# Substitutions in an antibody Fv against a molybdopterin synthase subunit

The target was the molybdopterin synthase sulfur carrier subunit from Clostridia.

Target sequence: MQVKVKLLGILSFTYPAFSKFRYVEIEKGETVRDLQERLGLPVNEVHFISVNGKMVEEDYVLSDKDEVIFFPNVSGG

Starting Fv, numbered sequentially along its heavy (H:) and light (L:) chains: VH: QVQLVQSGAEVKKPGASVKVSCKAFGYTFTNYFIHWVRQAPGQGLEWVGWIDAFSGITNYAQKFQGRVTMTRDTSISTAYMELSRLRSDDTAVYYCARFTLRKLAADIWGQGTMVTVSS VL: DIQMTQSPSSVSASVGDRVTIACRASESIGSYLNWYQQRPGKAPQLLIYAASTLQSGVPSRFSGSGSGTDFTLTINSLQPEDFATYYCQQVLSLRSTFGGGTKLEIK

Backbone model:
């Protein structure tokens, strides 16, 4: 199964491979939290996550062809 | 002081294009999204789209796909919205607004730009 | 797209009244809802975000409540400056939408 992953804001600078959508292999039952951990995206650097254009909680179970966007903690303070 | 200052009113004919500017003052432009919202005379607010000022990535309302282009120039802290193939029902005040991801809300608004489309 | 329905479309009230304005989403949006105030001839101003959190500088007579599909904005002890149009906005979706507005008029 595959999902598309993109990072916005400062995250797109820190992890430039995901400044555009890229396919990522996932296992059946994998959550957004599991994906975030595998990608090495620290919890304190991601403020919101969307799947298919809607905000989700980290326990959201991913499906094949999901579009996942990670939003930074842009305010910094 | 934090503010958004928009370009002046425009009068256009049907079929033309308009480009509205939105200059940011008093804050780090690239840390926020800019939303564009329009309001036809006597009507409610209509979301047009947003741009991530850092990356330049955009998202548009379905009805504007193919007619709107949002850009920014980070060197002058300015966002732009261009709307093409104008129709009379595009007559509206166009607002830019600073959108903070911390609140998921538009906390600073520009003064608005009136765009009038008439033959 | 998520549709936002506001009711009533207009309301007449007197200074000192308690006014309640409703906003309903076409699907659950959690607490991803904002309220804006727009005075005549002015740009909108953020009033409440995250359904119930007051923006800095907003008087405590304003409050927001609700989650899921049904939300309310309440103004306790209405003041003259509160006569304006009020809009809700859902921000669950990256394609945000506004409610149709509620115009609050002096009786």
């Amino acid at each position: 199964m595959q999902v598309k992953v993109k990072l916005l804001g400062i995250l797109s600078f820190t992890y430039p491979a995901f400044s555009k959508f890229r396919y990522v292999e996932i296992e059946k039952g994998e959550t957004v939290r599991d994906l975030q951990e595998r990608l090495g995206l620290p919890v304190n650097e991601v403020h919101f996550i969307s799947v298919n254009g809607k905000m989700v909680e980290e326990d959201y179970v991913l499906s094949d062809k999901d579009e996942v966007i990670f939003f930074p903690n842009v305010s910094g303070g | 002081q934090v503010q958004l200052v928009q370009s002046g009113a425009e009068v256009k004919k049907p079929g033309a294009s308009v480009k509205v500017s939105c200059k940011a003052f008093g804050y780090t432009f690239t840390n926020y999204f800019i939303h564009w919202v329009r309001q036809a005379p006597g009507q409610g607010l209509e979301w047009v789209g947003w741009i991530d000022a850092f990356s330049g990535i955009t998202n548009y309302a379905q009805k504007f796909q193919g007619r709107v282009t949002m850009t920014r120039d980070t060197s002058i802290s300015t966002a732009y919205m261009e709307l093409s193939r104008l129709r009379s029902d595009d007559t509206a005040v166009y607002y830019c607004a600073r959108f903070t991801l911390r609140k998921l809300a538009a906390d600073i608004w520009g003064q608005g730009t009136m765009v009038t489309v008439s033959s | 797209d998520i549709q936002m329905t506001q009711s009533p479309s207009s309301v007449s009230a007197s200074v000192g009244d308690r006014v309640t304005i409703a906003c309903r989403a076409s699907e659950s949006i959690g607490s991803y809802l904002n309220w804006y105030q727009q005075r005549p001839g002015k740009a909108p101003q953020l009033l409440i975000y995250a359904a119930s959190t007051l923006q800095s500088g907003v008087p405590s007579r304003f409050s927001g409540s609700g989650s899921g599909t049904d939300f309310t904005l309440t103004i306790n002890s209405l003041q003259p400056e509160d006569f304006a149009t009020y809009y809700c906005q859902q921000v669950l979706s990256l394609r945000s939408t506004f409610g149709g507005g509620t115009k609050l008029e002096i009786k």

All structures and effects on binding were computational predictions, not measurements.

## Step 1: H:p.Ile57Met

Per the model, H:p.Ile57Met probably left recognition of the target intact. In CDR-H2, isoleucine lay against target Leu8, and methionine kept that contact while also reaching target Lys6. The extra reach of a flexible, nonpolar side chain apparently added little, and isoleucine stayed.

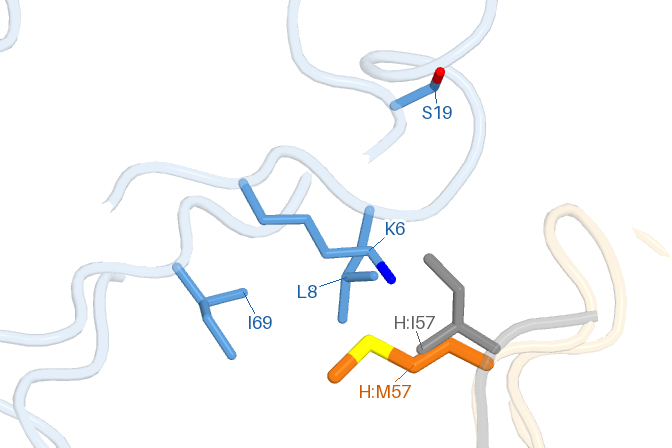
H:p.Ile57Met, with the old side chain in gray, the new in orange, and target Lys6, Leu8, Ser19 and Ile69 in blue. Here and below, any dashes link polar atoms that lie close in one sampled model; a bond that most other predictions lack is treated as absent in the text.

## Step 2: H:p.Leu104Gly

When H:p.Leu104Gly was introduced, the predicted complex was weaker. This CDR-H3 leucine had covered target Phe48 and Met55, two hydrophobic strand residues. The variant could not be placed reliably, but glycine presumably left that patch uncovered and loosened the loop. Leucine was kept.

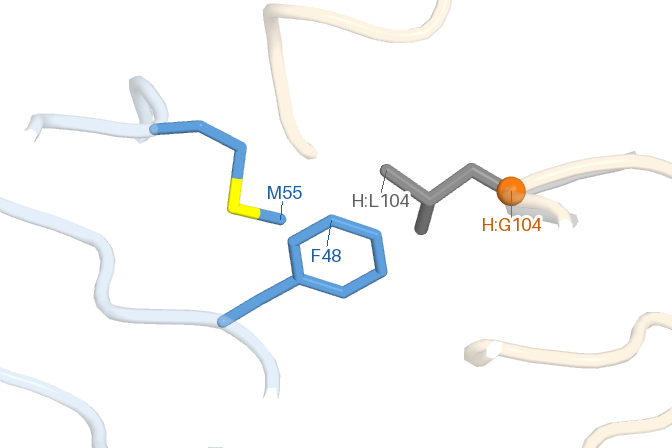
H:p.Leu104Gly beside target Phe48 and Met55.

## Step 3: H:p.Asp52Gly and H:p.Arg102Pro

The pair H:p.Asp52Gly and H:p.Arg102Pro was flagged for lower predicted affinity. H:Asp52 in CDR-H2 had hydrogen-bonded to the backbone of target Gly9, while H:Arg102 in CDR-H3 had grazed target His47 and Gly77. No dependable arrangement emerged for the variant. Losing the hydrogen bond or constraining the loop with proline could have been responsible, and neither substitution was retained.

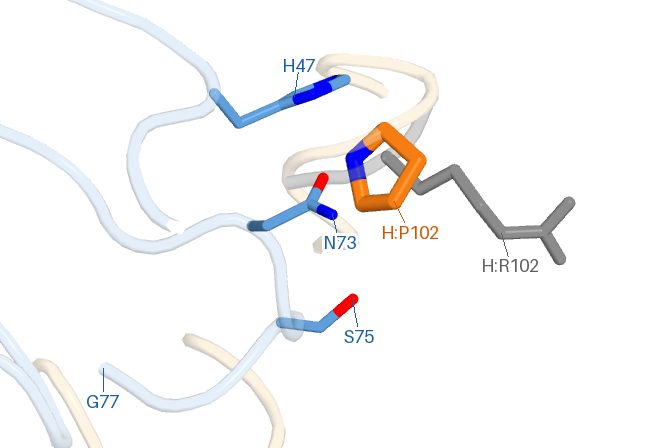
H:p.Arg102Pro with target His47, Asn73, Ser75 and Gly77.

## Step 4: H:p.Ile57Ser

Variant H:p.Ile57Ser showed a large gain in predicted affinity. It exchanged nonpolar contact with target Leu8 for a hydrogen bond to target Lys6. Methionine had reached the same lysine without benefit, which suggested that a small polar partner suited it better than added packing. This became the best design so far.

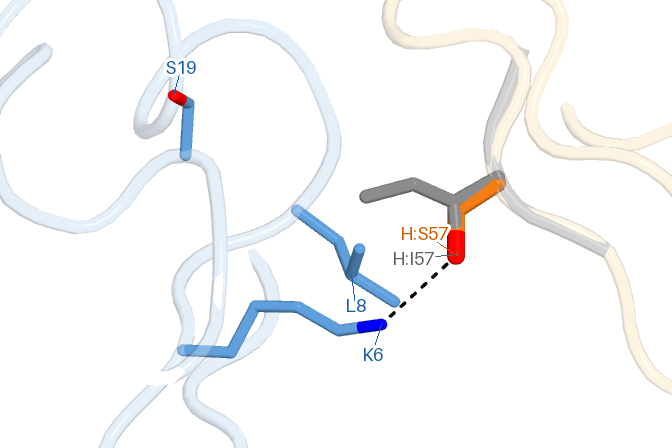
H:p.Ile57Ser with target Lys6, Leu8 and Ser19.

## Step 5: L:p.Leu94Ile

With L:p.Leu94Ile, predicted binding went down. At this CDR-L3 position, both isomers touched target Gly53 and Phe71 and formed a backbone hydrogen bond with Gly53. Isoleucine, however, lost target Ser50, and H:Arg102 lost target Ser75. Branching nearer the backbone may have spoiled the fit, so leucine remained.

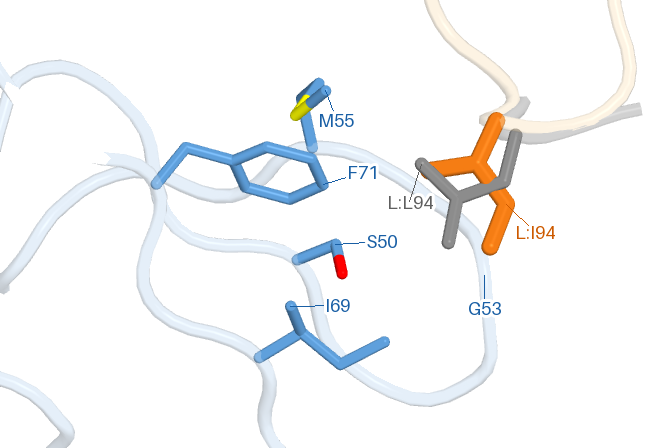
L:p.Leu94Ile among target Ser50, Gly53 and Phe71.

## Step 6: H:p.Arg102Tyr

Carrying H:p.Arg102Tyr, the Fv was expected to bind less readily. Arginine had rested against target Ser75, whereas tyrosine only brushed target His47 and Phe48. A rigid ring seemed less able to follow the target's C-terminal tail, and arginine was kept.

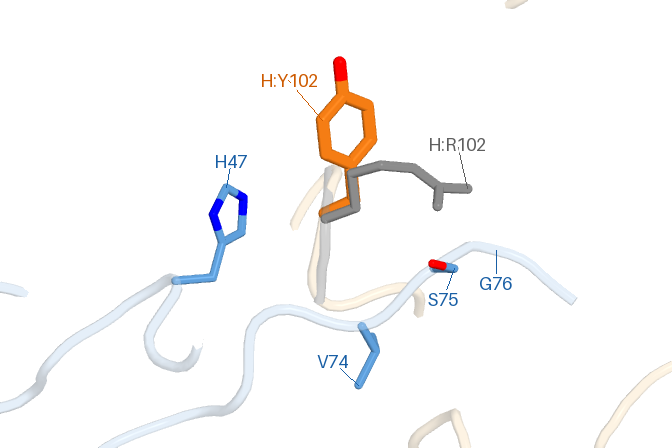
H:p.Arg102Tyr near target His47, Val74, Ser75 and Gly76.

## Step 7: H:p.Phe33Glu and L:p.Glu27Tyr

Per the model, H:p.Phe33Glu with L:p.Glu27Tyr probably impaired recognition severely. H:Phe33 in CDR-H1 had packed against target Leu8 and Phe71, and L:Glu27 in CDR-L1 had formed a salt bridge with target Lys54. The variant docked differently, with the new glutamate paired to target Arg22 and the tyrosine lacking a stable partner. Putting charge at a hydrophobic contact and removing a salt bridge were both plausible causes. The pair was discarded.

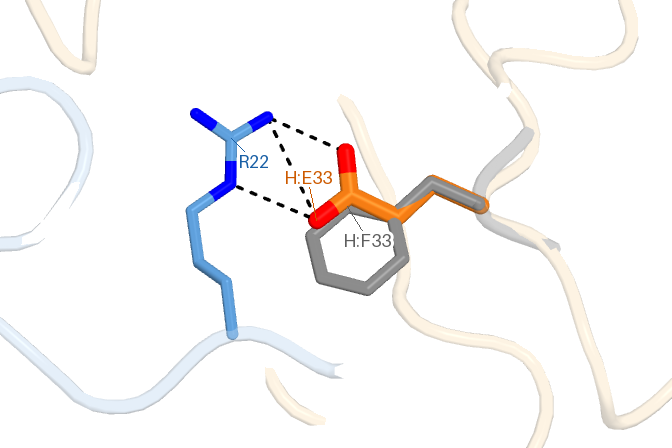
H:p.Phe33Glu and target Arg22, with the earlier binder superimposed on the new pose.

## Step 8: L:p.Leu92Phe

When L:p.Leu92Phe was introduced, the modelled complex was tighter. In the best design so far, this CDR-L3 leucine touched target Lys54 and shared a backbone hydrogen bond with target Met55. Phenylalanine preserved both and also packed against Met55, probably because its broad ring suited the polarizable methionine side chain. It was carried forward.

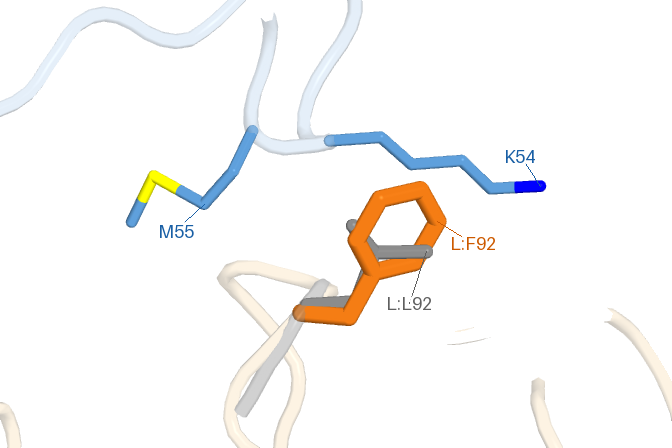
L:p.Leu92Phe beside target Lys54 and Met55.

## Step 9: H:p.Phe54Ile and H:p.Thr100Val

For H:p.Phe54Ile with H:p.Thr100Val, predicted affinity was essentially flat. In CDR-H2, isoleucine met target Gly9, Ile10 and Phe13 as phenylalanine had, suggesting that this partly helical patch did not require a ring. Neither residue at H:100 in CDR-H3 engaged the target consistently. The pair was not adopted.

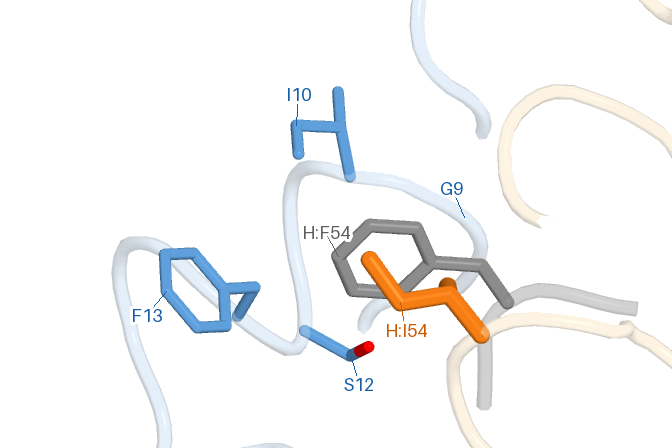
H:p.Phe54Ile with target Gly9, Ile10, Ser12 and Phe13.

## Step 10: H:p.Trp50Val and L:p.Phe92Trp

The variant combining H:p.Trp50Val and L:p.Phe92Trp showed a large loss in predicted affinity. H:Trp50 in CDR-H2 had contacted target Leu8, and L:Phe92 had covered target Lys54 and Met55. Valine may have left a gap, or the new tryptophan may have crowded the target strand, but the variant's placement was too uncertain to tell. Both were dropped.

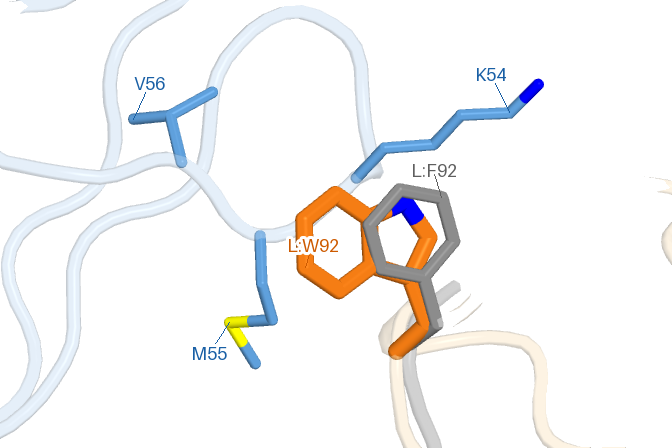
L:p.Phe92Trp near target Lys54, Met55 and Val56, with the variant superimposed on the earlier pose.

## Step 11: H:p.Phe54Met and H:p.Leu101Glu

With H:p.Phe54Met and H:p.Leu101Glu, computed binding fell sharply. H:Phe54 had lain against target Gly9, Ile10 and Phe13, and H:Leu101 in CDR-H3 against target Pro72. The variant gave no trustworthy structure of the complex. Since H:54 had tolerated isoleucine, a charge beside the nonpolar proline was the likelier cause, though it was never tested alone. Neither substitution was kept.

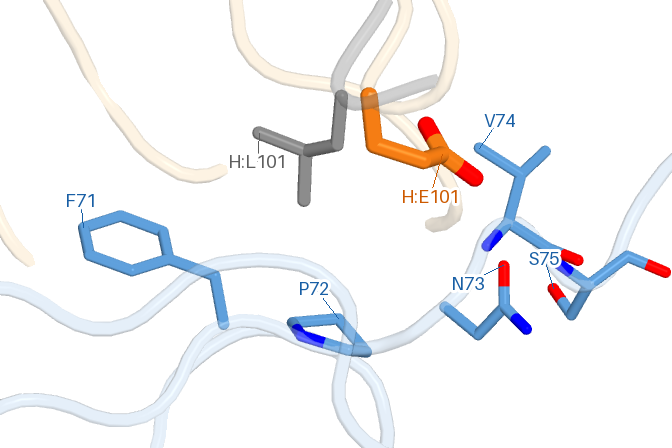
H:p.Leu101Glu near target Phe71, Pro72 and Val74, with the variant superimposed on the earlier pose.

## Step 12: H:p.Thr100Asp and H:p.Ala106Val

Carrying H:p.Thr100Asp and H:p.Ala106Val, the Fv was expected to bind more readily. Neither CDR-H3 position had held a steady contact, and afterward only the aspartate skimmed the target, at Ser75. Elsewhere, H:Tyr32 gained packing with target Ser75 and H:Arg102 with target His47, while L:Leu94 lost target Ser50. The benefit may therefore have come indirectly, through loop shape, and could not be assigned to either substitution. Both entered the best design so far.

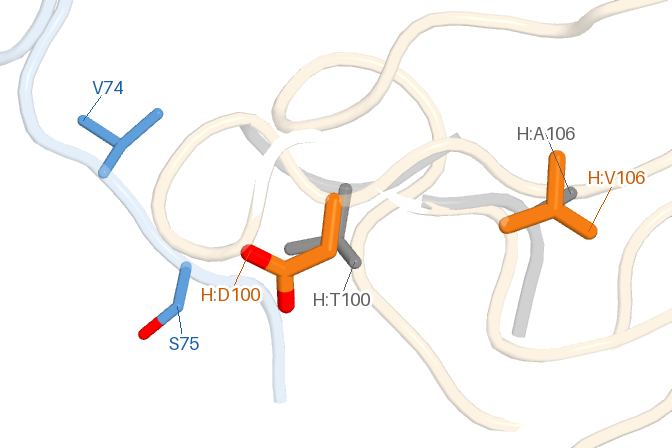
H:p.Thr100Asp and H:p.Ala106Val with target Val74 and Ser75.

## Step 13: H:p.Arg102Tyr

Per the model, H:p.Arg102Tyr probably impaired recognition in this background too. Arginine by now contacted target His47, Val74 and Ser75 and hydrogen-bonded to target Asn73. Tyrosine kept only the packing and a backbone hydrogen bond with His47, and H:Tyr32 lost target Ser75. The long, flexible arginine again appeared better suited to the tail, and it stayed.

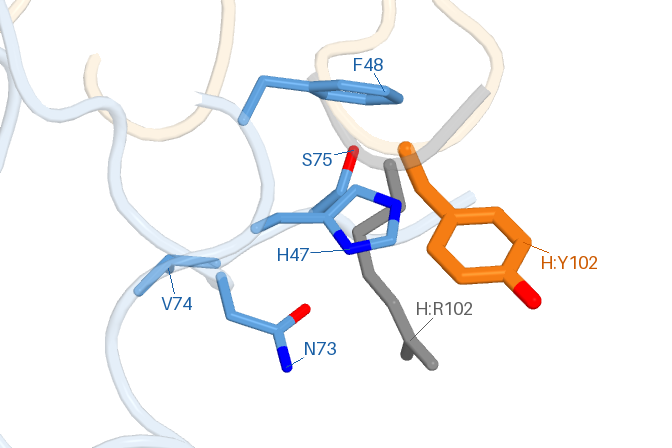
H:p.Arg102Tyr among target His47, Asn73, Val74 and Ser75.

## Step 14: H:p.Phe54Tyr and L:p.Val91Trp

When H:p.Phe54Tyr and L:p.Val91Trp were introduced, the predicted complex was weaker. Tyrosine retained phenylalanine's contacts. In CDR-L3, valine had scarcely reached target Met55, whereas tryptophan pressed against target Met55 and Phe71, and L:Leu94 regained target Ser50. However, H:Tyr32 lost target Ser75 and its hydrogen bond to the backbone of target Gly76, and H:Arg102 lost packing with target His47. Added bulk may have shifted the heavy chain off these contacts. The pair was set aside.

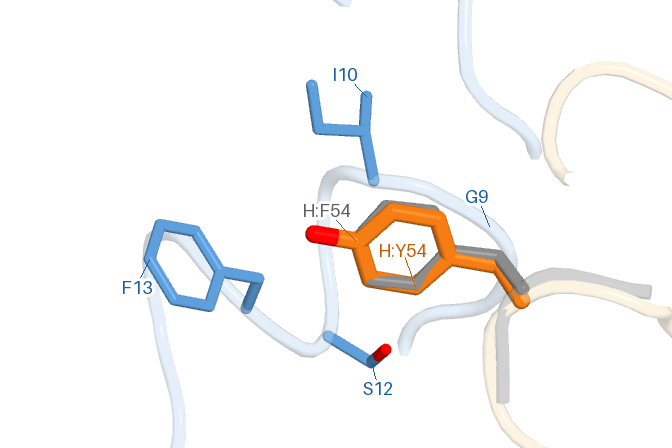
H:p.Phe54Tyr with target Gly9, Ile10, Ser12 and Phe13.

## Step 15: H:p.Ser55Arg

H:p.Ser55Arg was flagged for much lower predicted affinity. This CDR-H2 serine had lightly touched target Leu8 and Ser12. Arginine packed against Ser12, but H:Ser57 lost its hydrogen bond to target Lys6 and H:Tyr32 its contact with target Ser75. The bulky cation possibly displaced the loop or repelled the lysine. Serine was retained.

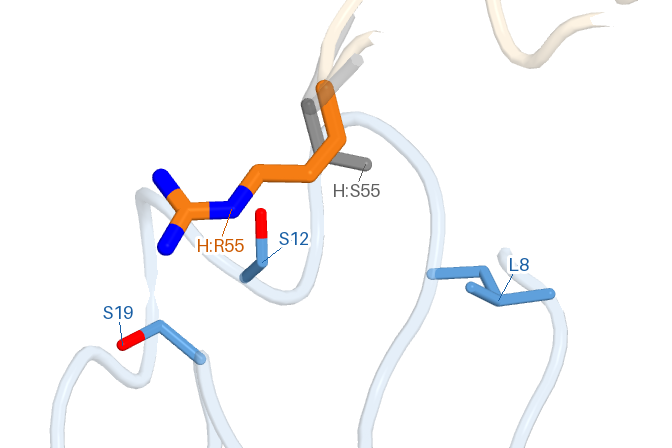
H:p.Ser55Arg near target Leu8, Ser12 and Ser19.

## Step 16: H:p.Phe33Asp and L:p.Tyr32Gly

The variant combining H:p.Phe33Asp and L:p.Tyr32Gly showed a large loss in predicted affinity. H:Phe33 had covered target Leu8 and Phe71, and L:Tyr32 in CDR-L1 had covered target Phe48 and Met55. The model could not position the variant with confidence. Removing both rings probably stripped away hydrophobic packing, although their shares remained unknown. Neither substitution was adopted.

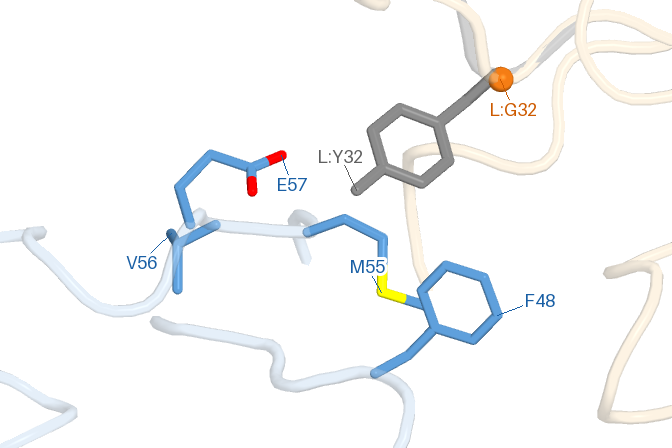
L:p.Tyr32Gly near target Phe48 and Met55, with the variant superimposed on the earlier pose.

## The final design

The best design overall combined H:p.Ile57Ser, H:p.Thr100Asp, H:p.Ala106Val and L:p.Leu92Phe. It ranked far above the start in predicted binding, and its interface was modelled with confidence.

Final sequence: VH: QVQLVQSGAEVKKPGASVKVSCKAFGYTFTNYFIHWVRQAPGQGLEWVGWIDAFSGSTNYAQKFQGRVTMTRDTSISTAYMELSRLRSDDTAVYYCARFDLRKLAVDIWGQGTMVTVSS VL: DIQMTQSPSSVSASVGDRVTIACRASESIGSYLNWYQQRPGKAPQLLIYAASTLQSGVPSRFSGSGSGTDFTLTINSLQPEDFATYYCQQVFSLRSTFGGGTKLEIK

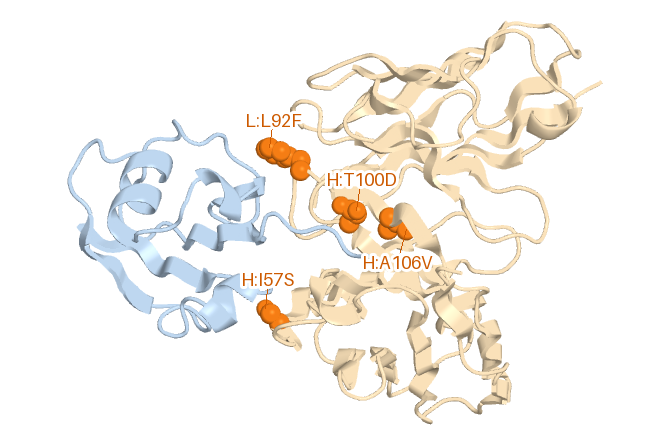
The final complex, with the target in pale blue, the binder in pale orange, and side chains differing from the start as orange spheres.

## What the predictions favored

The predictions favored hydrophobic cover for the target's nonpolar patches: H:Phe33 on Leu8 and Phe71, H:Leu104 and L:Tyr32 on Phe48 and Met55, L:Phe92 on Met55, L:Leu94 on Gly53 and Phe71, and H:Leu101 on Pro72. Either phenylalanine or isoleucine appeared to serve at H:54, against target Ile10 and Phe13.

Polar groups on the target were met by matching partners: the small H:Ser57 for Lys6, H:Asp52 for the Gly9 backbone, L:Glu27 for Lys54, and H:Arg102 and H:Tyr32 for the C-terminal tail. H:Asp100 and H:Val106 helped as a pair despite little direct contact.

Among single substitutions, the predictions disfavored glycine at H:104, isoleucine at L:94, tyrosine at H:102 and especially arginine at H:55. Paired substitutions also argued, less directly, against acidic residues at hydrophobic contacts and against bulk that gained local packing at the expense of existing hydrogen bonds.